The target is a NUDIX hydrolase from Desulfobulbaceae, or possibly one domain of it.

Target sequence: MAAGGLIERGQGVSLRIAVIHRRRYHNDWSLPKGKQDPGENLMETARREIYEETGCRVQLNGFAGCIQYFVEETPKVVLYWKMLEINSINIFKPSSEVAKLDWLTPAEALQRLTYEDEKELLSRVYHTSLADPSTKHSSNQFPAALPSLPLTK

The starting design is an 83-residue minibinder with this sequence: SRPGETEEERKARKKRNKKKMKKALKIFKKALKQYMALIKEVKKNLGSEKLKAKYELLVSMKNDMKESYKELKKKFKRILKNM

Predicted starting complex, target first:
């Protein structure tokens, strides 16, 4: 089990959420999350992992959803919360695992995120779609076979 | 099913995955129970607008988590059926 979050700044048109660039793999823009440690509940995991990856100290302010995927035939489950920063003295520092933290609108985050399941979560939470005024007309999806592996394997 | 996998190997893989899925659901349900306990405690002490707002937030979060739990359980049943 893992836990993560949508760290929210502002409201309405000023709404921004935190998206991180992970140094693993070639190009990994994702939501902050991490694995549960022994003795933790998932809410403790969410707050700890958010602090470790973003430097933000947060309170939980809603439930965002659940993502399930497989790693080498092993089912993985991640719970996501909406989060508010407790105070304004949060300092992001790049690490060996996390290179960047960007504060993006939901629309910008939808374009930036690498993984389709995280994009789908974002769309459900903020009612934002990938469709823009230039929505692709009809063109069949590319004929390439669907990936055998989910994005986060 | 995997190429070259025997029926016995497939059944063993299915059993291992079922056990891991059951563990994940148990951990998720424990988180739900923690929210239900917190809601009960906040309800006992309702006496301010601040605590009423907190209570309503917790109930909303618990309800959303419960719906996601049901969806995950359905997804796991479908995956196991198709293995």
């Amino acid at each position: 089990m893992a836990a993560g979050g949508l760290i929210e700044r502002g409201q309405g048109v000023s709404l921004r959420i935190a998206v991180i660039h992970r140094r693993r793999y070639h190009n990994d823009w994702s939501l902050p999350k991490g694995k549960q440690d022994p003795g933790e509940n998932l809410m403790e995991t969410a707050r700890r992992e958010i602090y470790e990856e973003t430097g933000c100290r947060v309170q939980l302010n809603g439930f965002a959803g659940c993502i399930q995927y497989f790693v080498e035939e092993t089912p993985k489950v991640v719970l996501y919360w909406k989060m508010l920063e407790i105070n304004s003295i949060n300092i992001f520092k790049p690490s060996s695992e996390v290179a960047k933290l960007d504060w993006l609108t939901p629309a910008e985050a939808l374009q930036r995120l690498t993984y389709e399941d995280e994009k789908e979560l974002l769309s459900r939470v903020y009612h934002t779609s990938l469709a823009d005024p230039s929505t692709k007309h009809s063109s069949n999806q590319f004929p390439a076979a669907l990936p055998s592996l989910p994005l986060t394997k | 099913s995997r190429p070259g996998e025997t029926e016995e190997e497939r059944k063993a893989r299915k059993k291992r995955n079922k056990k891991k899925m059951k563990k994940a659901l148990k951990i998720f349900k424990k988180a739900l129970k923690q929210y239900m306990a917190l809601i009960k405690e906040v309800k006992k002490n309702l006496g301010s607008e601040k605590l009423k707002a907190k209570y309503e937030l917790l109930v909303s979060m618990k309800n959303d988590m419960k719906e996601s739990y049901k969806e995950l359980k359905k997804k796991f049943k479908r995956i196991l059926k198709n293995m």

The site spans target strands bearing Phe70, Val77, Leu79 and Trp81, a helix bearing Leu42 and Met43, and loop residues including Met1 and Phe63. Two binder helices lie against it. All structures and outcomes here come from computation rather than measurement, and real binding may differ.

Each candidate carries mutations to the template, the best binder design so far.

## Candidate 1: L72M

How does L72M alter the predicted interaction with the target?

It greatly diminishes it. Leu72, on the binder's second helix, rests against the target's Cys66, Gln68 and Val77, whereas methionine keeps only Val77. Branched leucine probably fills this spot better than a flexible, unbranched chain.

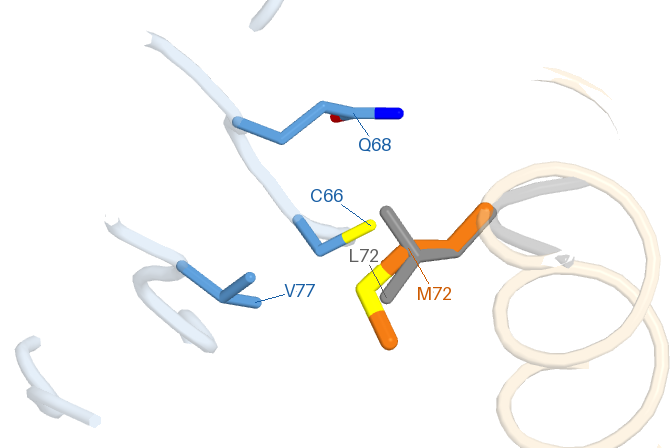
L72M, with the old side chain in gray, the new one in orange and the target's Cys66, Gln68 and Val77 in blue. Throughout, dashed lines are the polar contacts of just the one model drawn; the discussion ignores those that don't recur across predictions.

## Candidate 2: L72F

Is L72F predicted to bind more strongly than the template?

No, much more weakly. The ring meets the target's Gln68 but misses Cys66 and Val77. Binder Lys75 also loses its hydrogen bond to the Gln68 backbone, and binder Phe76 its contact with that residue. Shape seems to matter here beyond hydrophobicity.

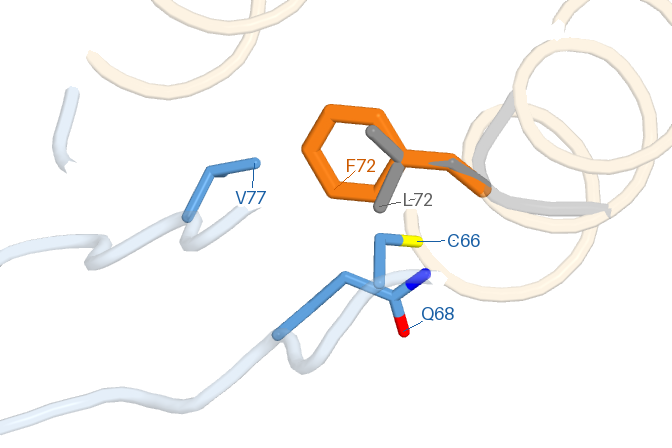
L72F beside target Cys66, Gln68 and Val77.

## Candidate 3: A24L/M61E

How does predicted binding shift, if at all, with A24L/M61E?

It shifts upward, and this candidate becomes the template. On the first helix, Ala24 only grazes the target's Met1 and Val77, while leucine settles against both and Pro75. On the second, Glu61 keeps methionine's contact with target Gly62, reaches Phe63 and hydrogen-bonds to its backbone.

Binder Tyr35, Leu57 and Asp64 lose contact with target Met43, Asn61 and Phe63, respectively. The added packing and hydrogen bond plausibly outweigh this, but neither mutation can be credited alone.

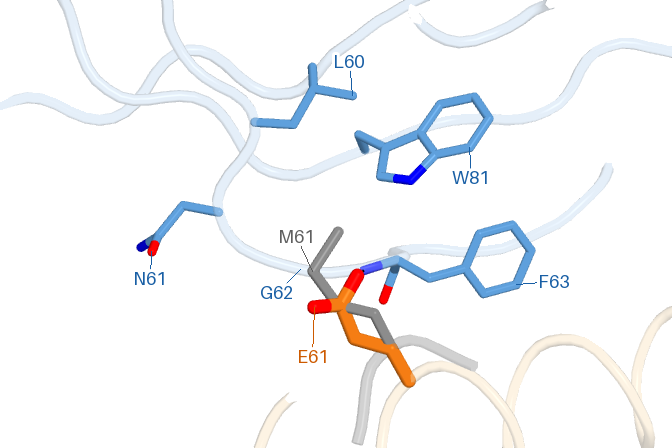
M61E beside target Leu60, Asn61, Gly62, Phe63 and Trp81.

## Candidate 4: A31L

Does A31L make the design a weaker binder in the prediction?

Not weaker but stronger, and it is carried forward in the template. Ala31, on the first helix, hardly reaches the target's Leu42. Leucine nestles against Leu42, Met43 and Trp81, apparently filling a hydrophobic gap.

Binder Tyr35 and Leu38 now meet target Met43, and binder Leu57 regains Asn61. In exchange, binder Ile27, Phe28 and Gln34 give up Leu42, Cys66 and Met43, respectively. In this template, the binder's Glu61 bonds to the backbone of target Gly62.

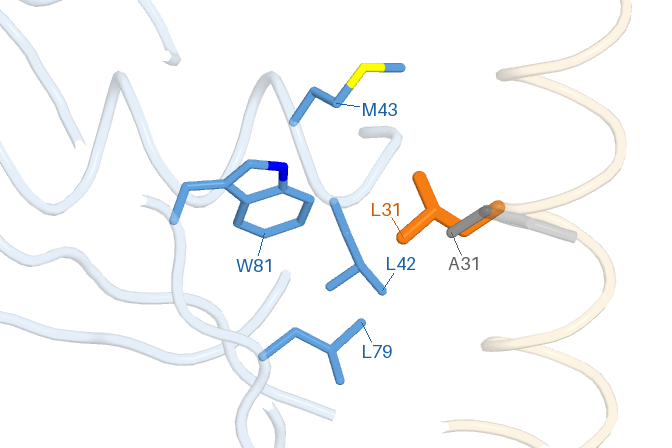
A31L beside target Leu42, Met43, Leu79 and Trp81.

## Candidate 5: Q34E/K62Y

Is Q34E/K62Y predicted to bind better than the template, worse, or the same?

About the same, so the template stays. Gln34, on the first helix, brushes the target's Asn41, and glutamate brushes Asn41 and Met43. Binder position 62, on the second helix, makes no lasting target contact as lysine or tyrosine.

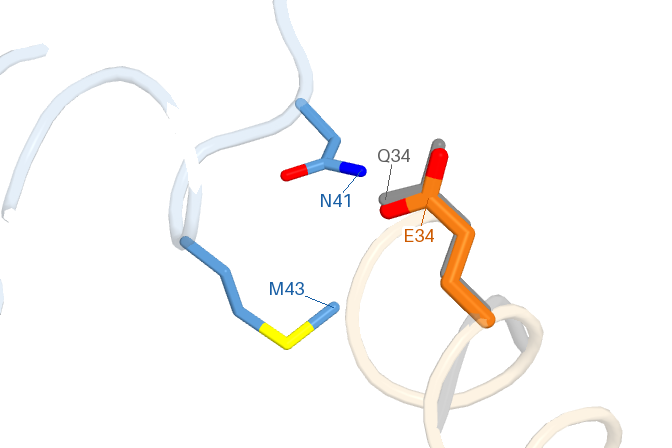
Q34E beside target Asn41 and Met43.

## Candidate 6: E61P

Would E61P be expected to lose grip on the target?

Yes, its grip would loosen greatly. Proline gives up glutamate's contacts with the target's Gly62 and Phe63, including the backbone hydrogen bond, and may also distort the helix. Binder Leu38 leaves target Met43. New contacts from binder Phe28 to Cys66 and binder Met65 to Trp81 do not appear to compensate.

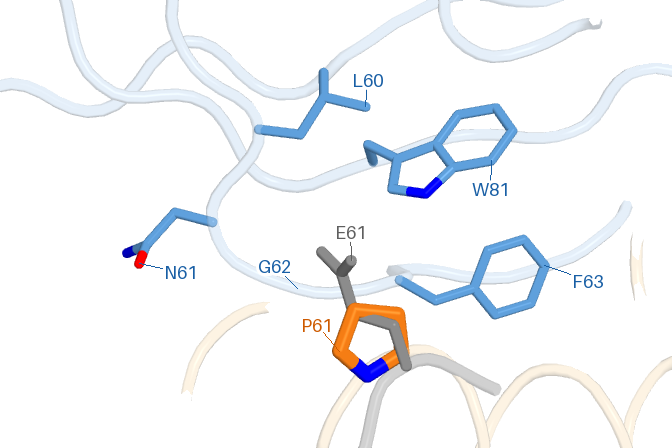
E61P beside target Leu60, Asn61, Gly62, Phe63 and Trp81.

## Candidate 7: I27K

What does I27K do to the modelled interaction?

It leaves it essentially unaltered. Isoleucine and lysine at this first-helix position both lie against the target's Met1. Lysine's long hydrocarbon stem can probably stand in for isoleucine while its charge stays in water.

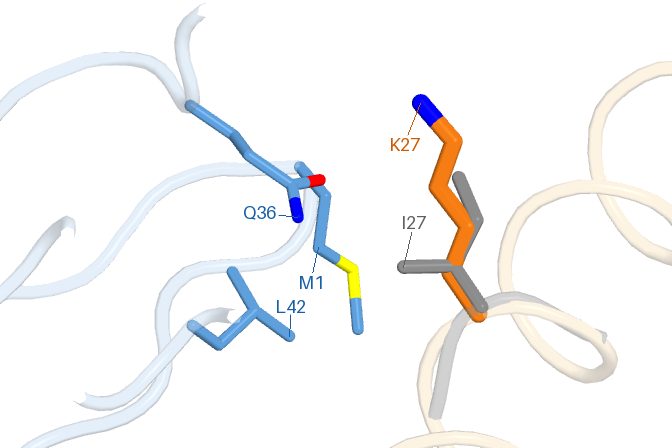
I27K beside target Met1, Gln36 and Leu42.

## Candidate 8: Y35F

Is Y35F a stronger predicted binder than the template?

No, a far weaker one. Tyr35, on the first helix, touches the target's Met43 and hydrogen-bonds to Trp81. Phenylalanine keeps the Met43 contact but lacks the hydroxyl needed for the bond.

The binder changes position, its Leu38 and Leu57 leave target Met43 and Asn61, and its Lys75 loses the bond to the Gln68 backbone. This suggests that the hydroxyl helps align the whole interface.

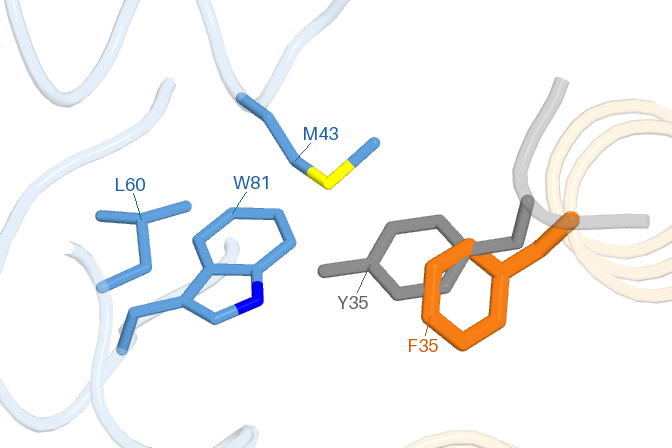
Y35F beside target Met43, Leu60 and Trp81.

## Candidate 9: Y35M/M65F

Which way, if any, does computed binding move with Y35M/M65F?

It moves downward. Met35 retains neither of tyrosine's partners, the target's Met43 and Trp81. On the second helix, Phe65 keeps methionine's contact with target Phe63 and adds Leu79.

Binder Phe28 gains Cys66, binder Leu38 and Leu57 lose their partners, and the Glu61 bond switches to the target's Phe63 backbone. Losing tyrosine is a likely cause given Y35F, though the effect of M65F is not isolated.

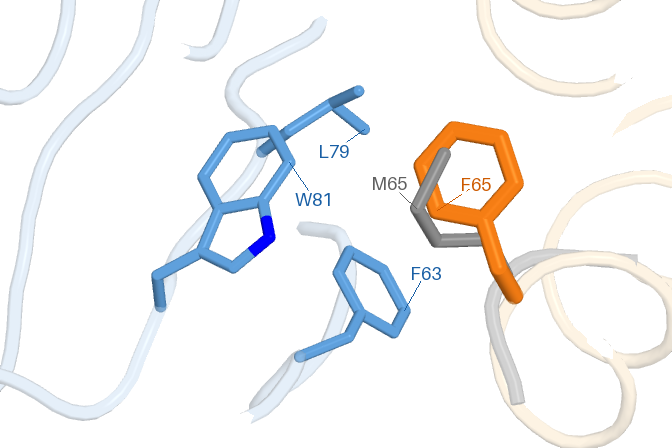
M65F beside target Phe63, Leu79 and Trp81.

## Candidate 10: I27K/K62Y

Does I27K/K62Y weaken predicted binding?

No, it is roughly equivalent. Binder Lys27 preserves the contact with target Met1, and binder Tyr62, like the lysine it replaces, does not engage the target.

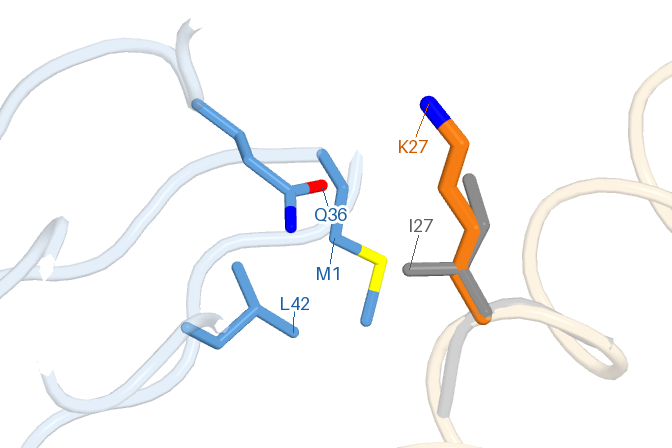
I27K beside target Met1, Gln36 and Leu42.

## Candidate 11: Q34E/K74A

Is modelled binding better, worse or the same with Q34E/K74A?

Much the same. Binder Glu34 skims the target's Asn41 and Met43. Lys74, on the second helix, has no persistent target partner, so trimming it to alanine presumably removes little.

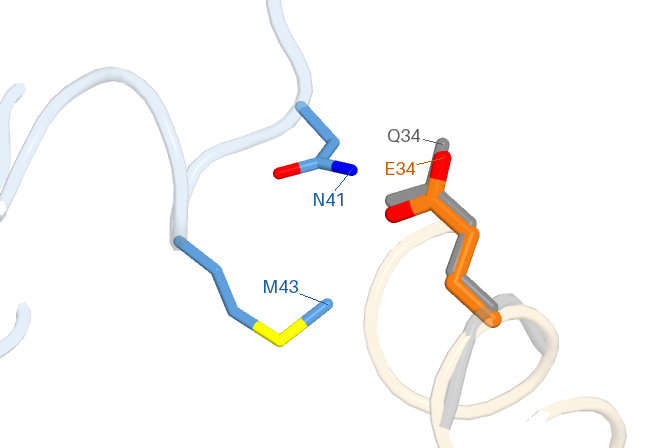
Q34E beside target Asn41 and Met43.

## Candidate 12: Q34E/N45D

Would Q34E/N45D loosen the predicted grip?

No, the grip stays about the same. Binder position 34 still only grazes the target's Asn41, and position 45, on the first helix, stays out of regular contact as asparagine or aspartate. Both added charges probably remain in water.

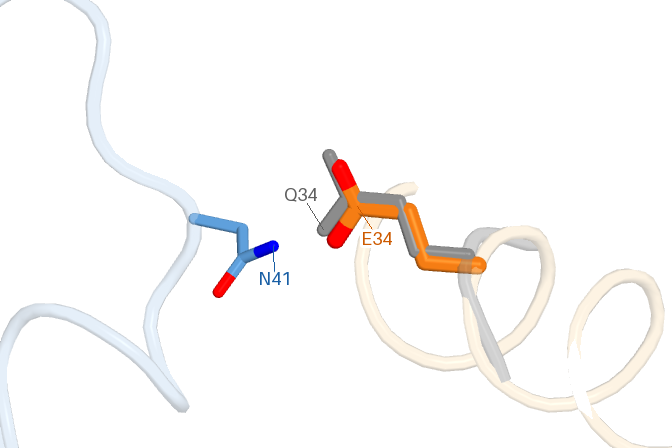
Q34E beside target Asn41.

## Candidate 13: M65A

How does M65A change the computed interaction?

It leaves it about unchanged. Alanine still touches the target's Phe63, so methionine's length seems dispensable. Binder Leu31 loses target Leu42, while binder Ile27, Phe28 and Gln34 gain contact with Leu42, Cys66 and Asn41, respectively. The template keeps Met65.

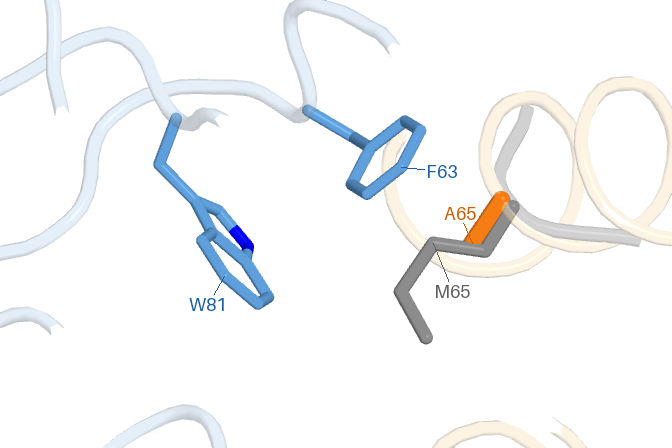
M65A beside target Phe63 and Trp81.

## Candidate 14: M65E

Is M65E expected to bind more strongly than the template?

No, far more weakly. Methionine lies against the target's Phe63, but with glutamate no reliable bound arrangement emerges, so its contacts cannot be read. Since alanine is tolerated, the likely problem is a charge beside a hydrophobic surface.

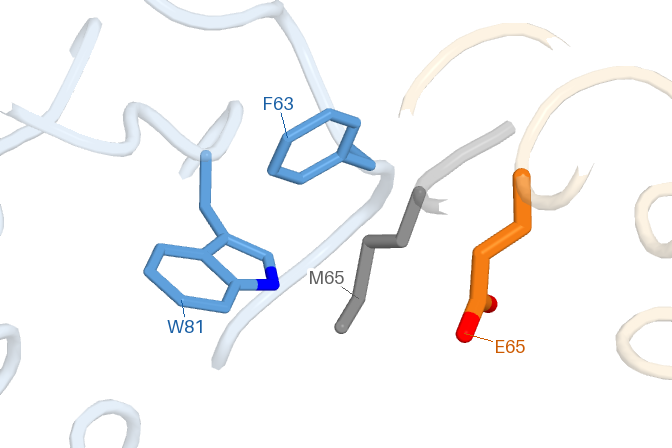
M65E laid onto the template's pose, beside target Phe63 and Trp81.

## Candidate 15: I27K/Q34E

Does predicted binding shift with I27K/Q34E?

It doesn't shift appreciably. Binder Lys27 still meets the target's Met1, and binder Glu34 lightly touches Asn41 and Met43. Both positions behave like a tolerant rim of the interface.

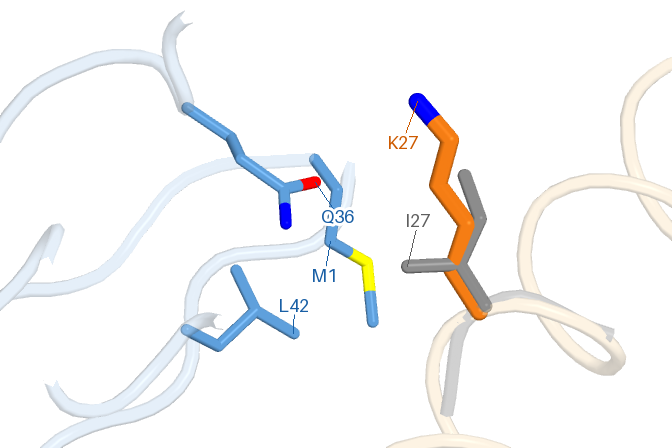
I27K beside target Met1, Gln36 and Leu42.

## Candidate 16: E61W

Does E61W make a weaker predicted binder?

Yes, a weaker one. Tryptophan meets the target's Asn61, Gly62 and Phe142, but gives up Phe63 and the bond to the Gly62 backbone. The binder sits differently, its Tyr35 no longer bonds to Trp81, and its Leu38 and Leu57 lose their contacts. The large ring may be too bulky for the template's fit.

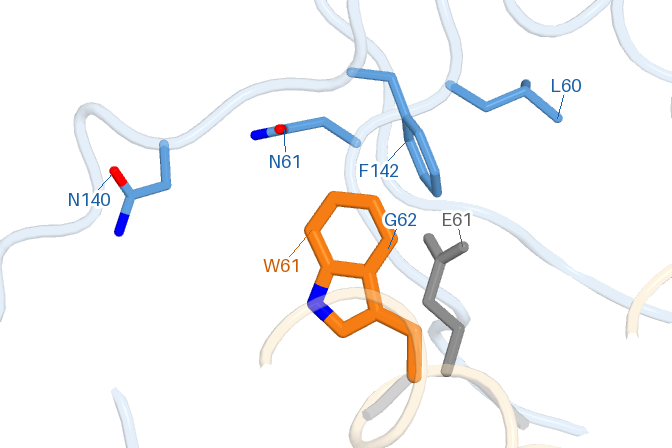
E61W, with the old binder laid onto the new pose, beside target Leu60, Asn61, Gly62, Asn140 and Phe142.

## Candidate 17: F28L/L57M

Is F28L/L57M better, worse or the same for predicted binding?

Worse. Leu28, on the first helix, keeps phenylalanine's contact with the target's Leu79. On the second, Met57 only skims target Asn61 and Gly62, where leucine sits firmly against Asn61.

Binder Leu38 and Asp64 lose target Met43 and Phe63, and the Glu61 bond moves to the Phe63 backbone. Looser packing is plausible, but either mutation could be responsible.

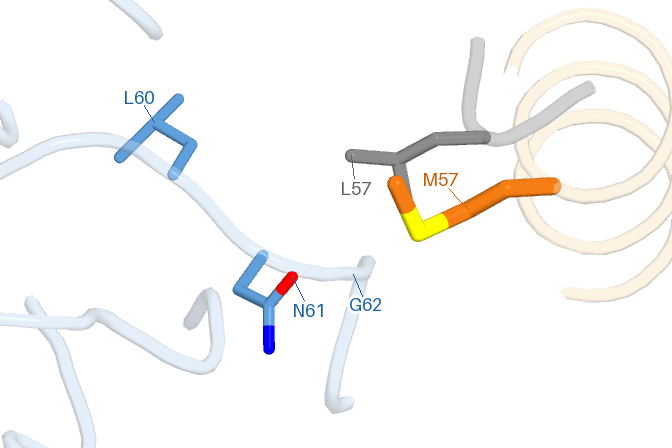
L57M beside target Leu60, Asn61 and Gly62.

## Candidate 18: E61F

Would E61F be predicted to lose grip?

Yes, its grip would loosen. Phenylalanine touches the target's Asn61 and Gly62, but loses Phe63 and cannot make glutamate's hydrogen bond. Binder Leu31 and Leu38 leave target Met43, and binder Tyr35 loses its bond to Trp81. As with tryptophan, aromatic bulk seems to disturb the fit across both helices.

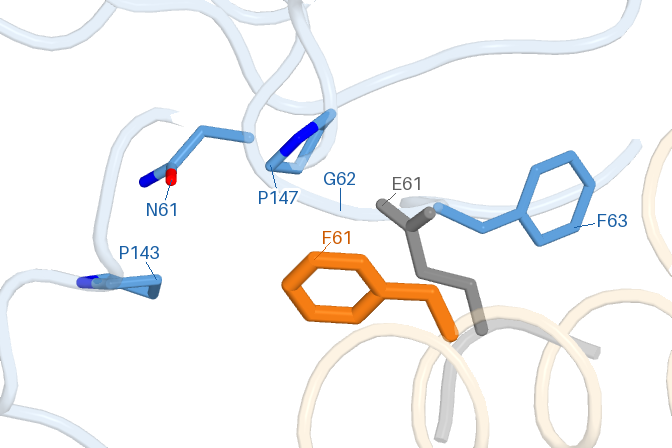
E61F, with the old binder laid onto the new pose, beside target Asn61, Gly62, Phe63, Pro143 and Pro147.

## What the target favors

The best design is candidate 4, which carries A24L/A31L/M61E. It is predicted to bind better than the start, with a confidently modelled interface.

Final sequence: SRPGETEEERKARKKRNKKKMKKLLKIFKKLLKQYMALIKEVKKNLGSEKLKAKYELLVSEKNDMKESYKELKKKFKRILKNM

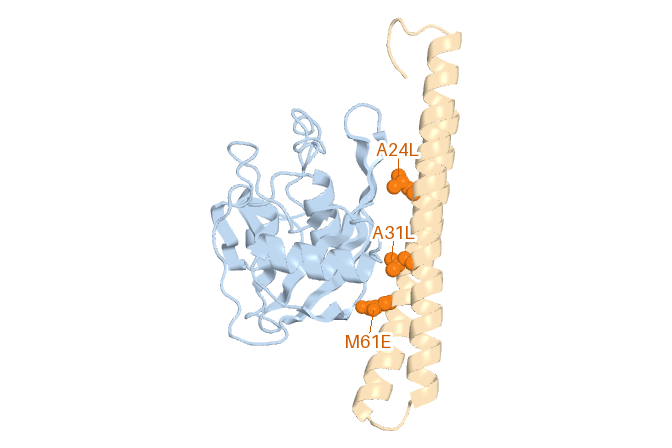
The final complex, with the target in pale blue, the binder in pale orange and the side chains that differ from the start as orange spheres.

On the binder's first helix, the predictions favor Leu31 against the target's Leu42, Met43 and Trp81, and Tyr35 with its hydroxyl bonded to Trp81. On the second, they favor Leu72 against target Cys66, Gln68 and Val77. They also favor the pairing of binder Leu24, against Met1, Pro75 and Val77, with binder Glu61, bonded to the target backbone at Gly62 or Phe63.

Binder position 65 appears to need a nonpolar side chain, though a small one suffices. Positions 27, 34, 45, 62 and 74 tolerate the mutations tried, with no predicted gain. The predictions argue against methionine or phenylalanine at 72, removing the hydroxyl at 35, proline or aromatic rings at 61, glutamate at 65, and the F28L/L57M pair.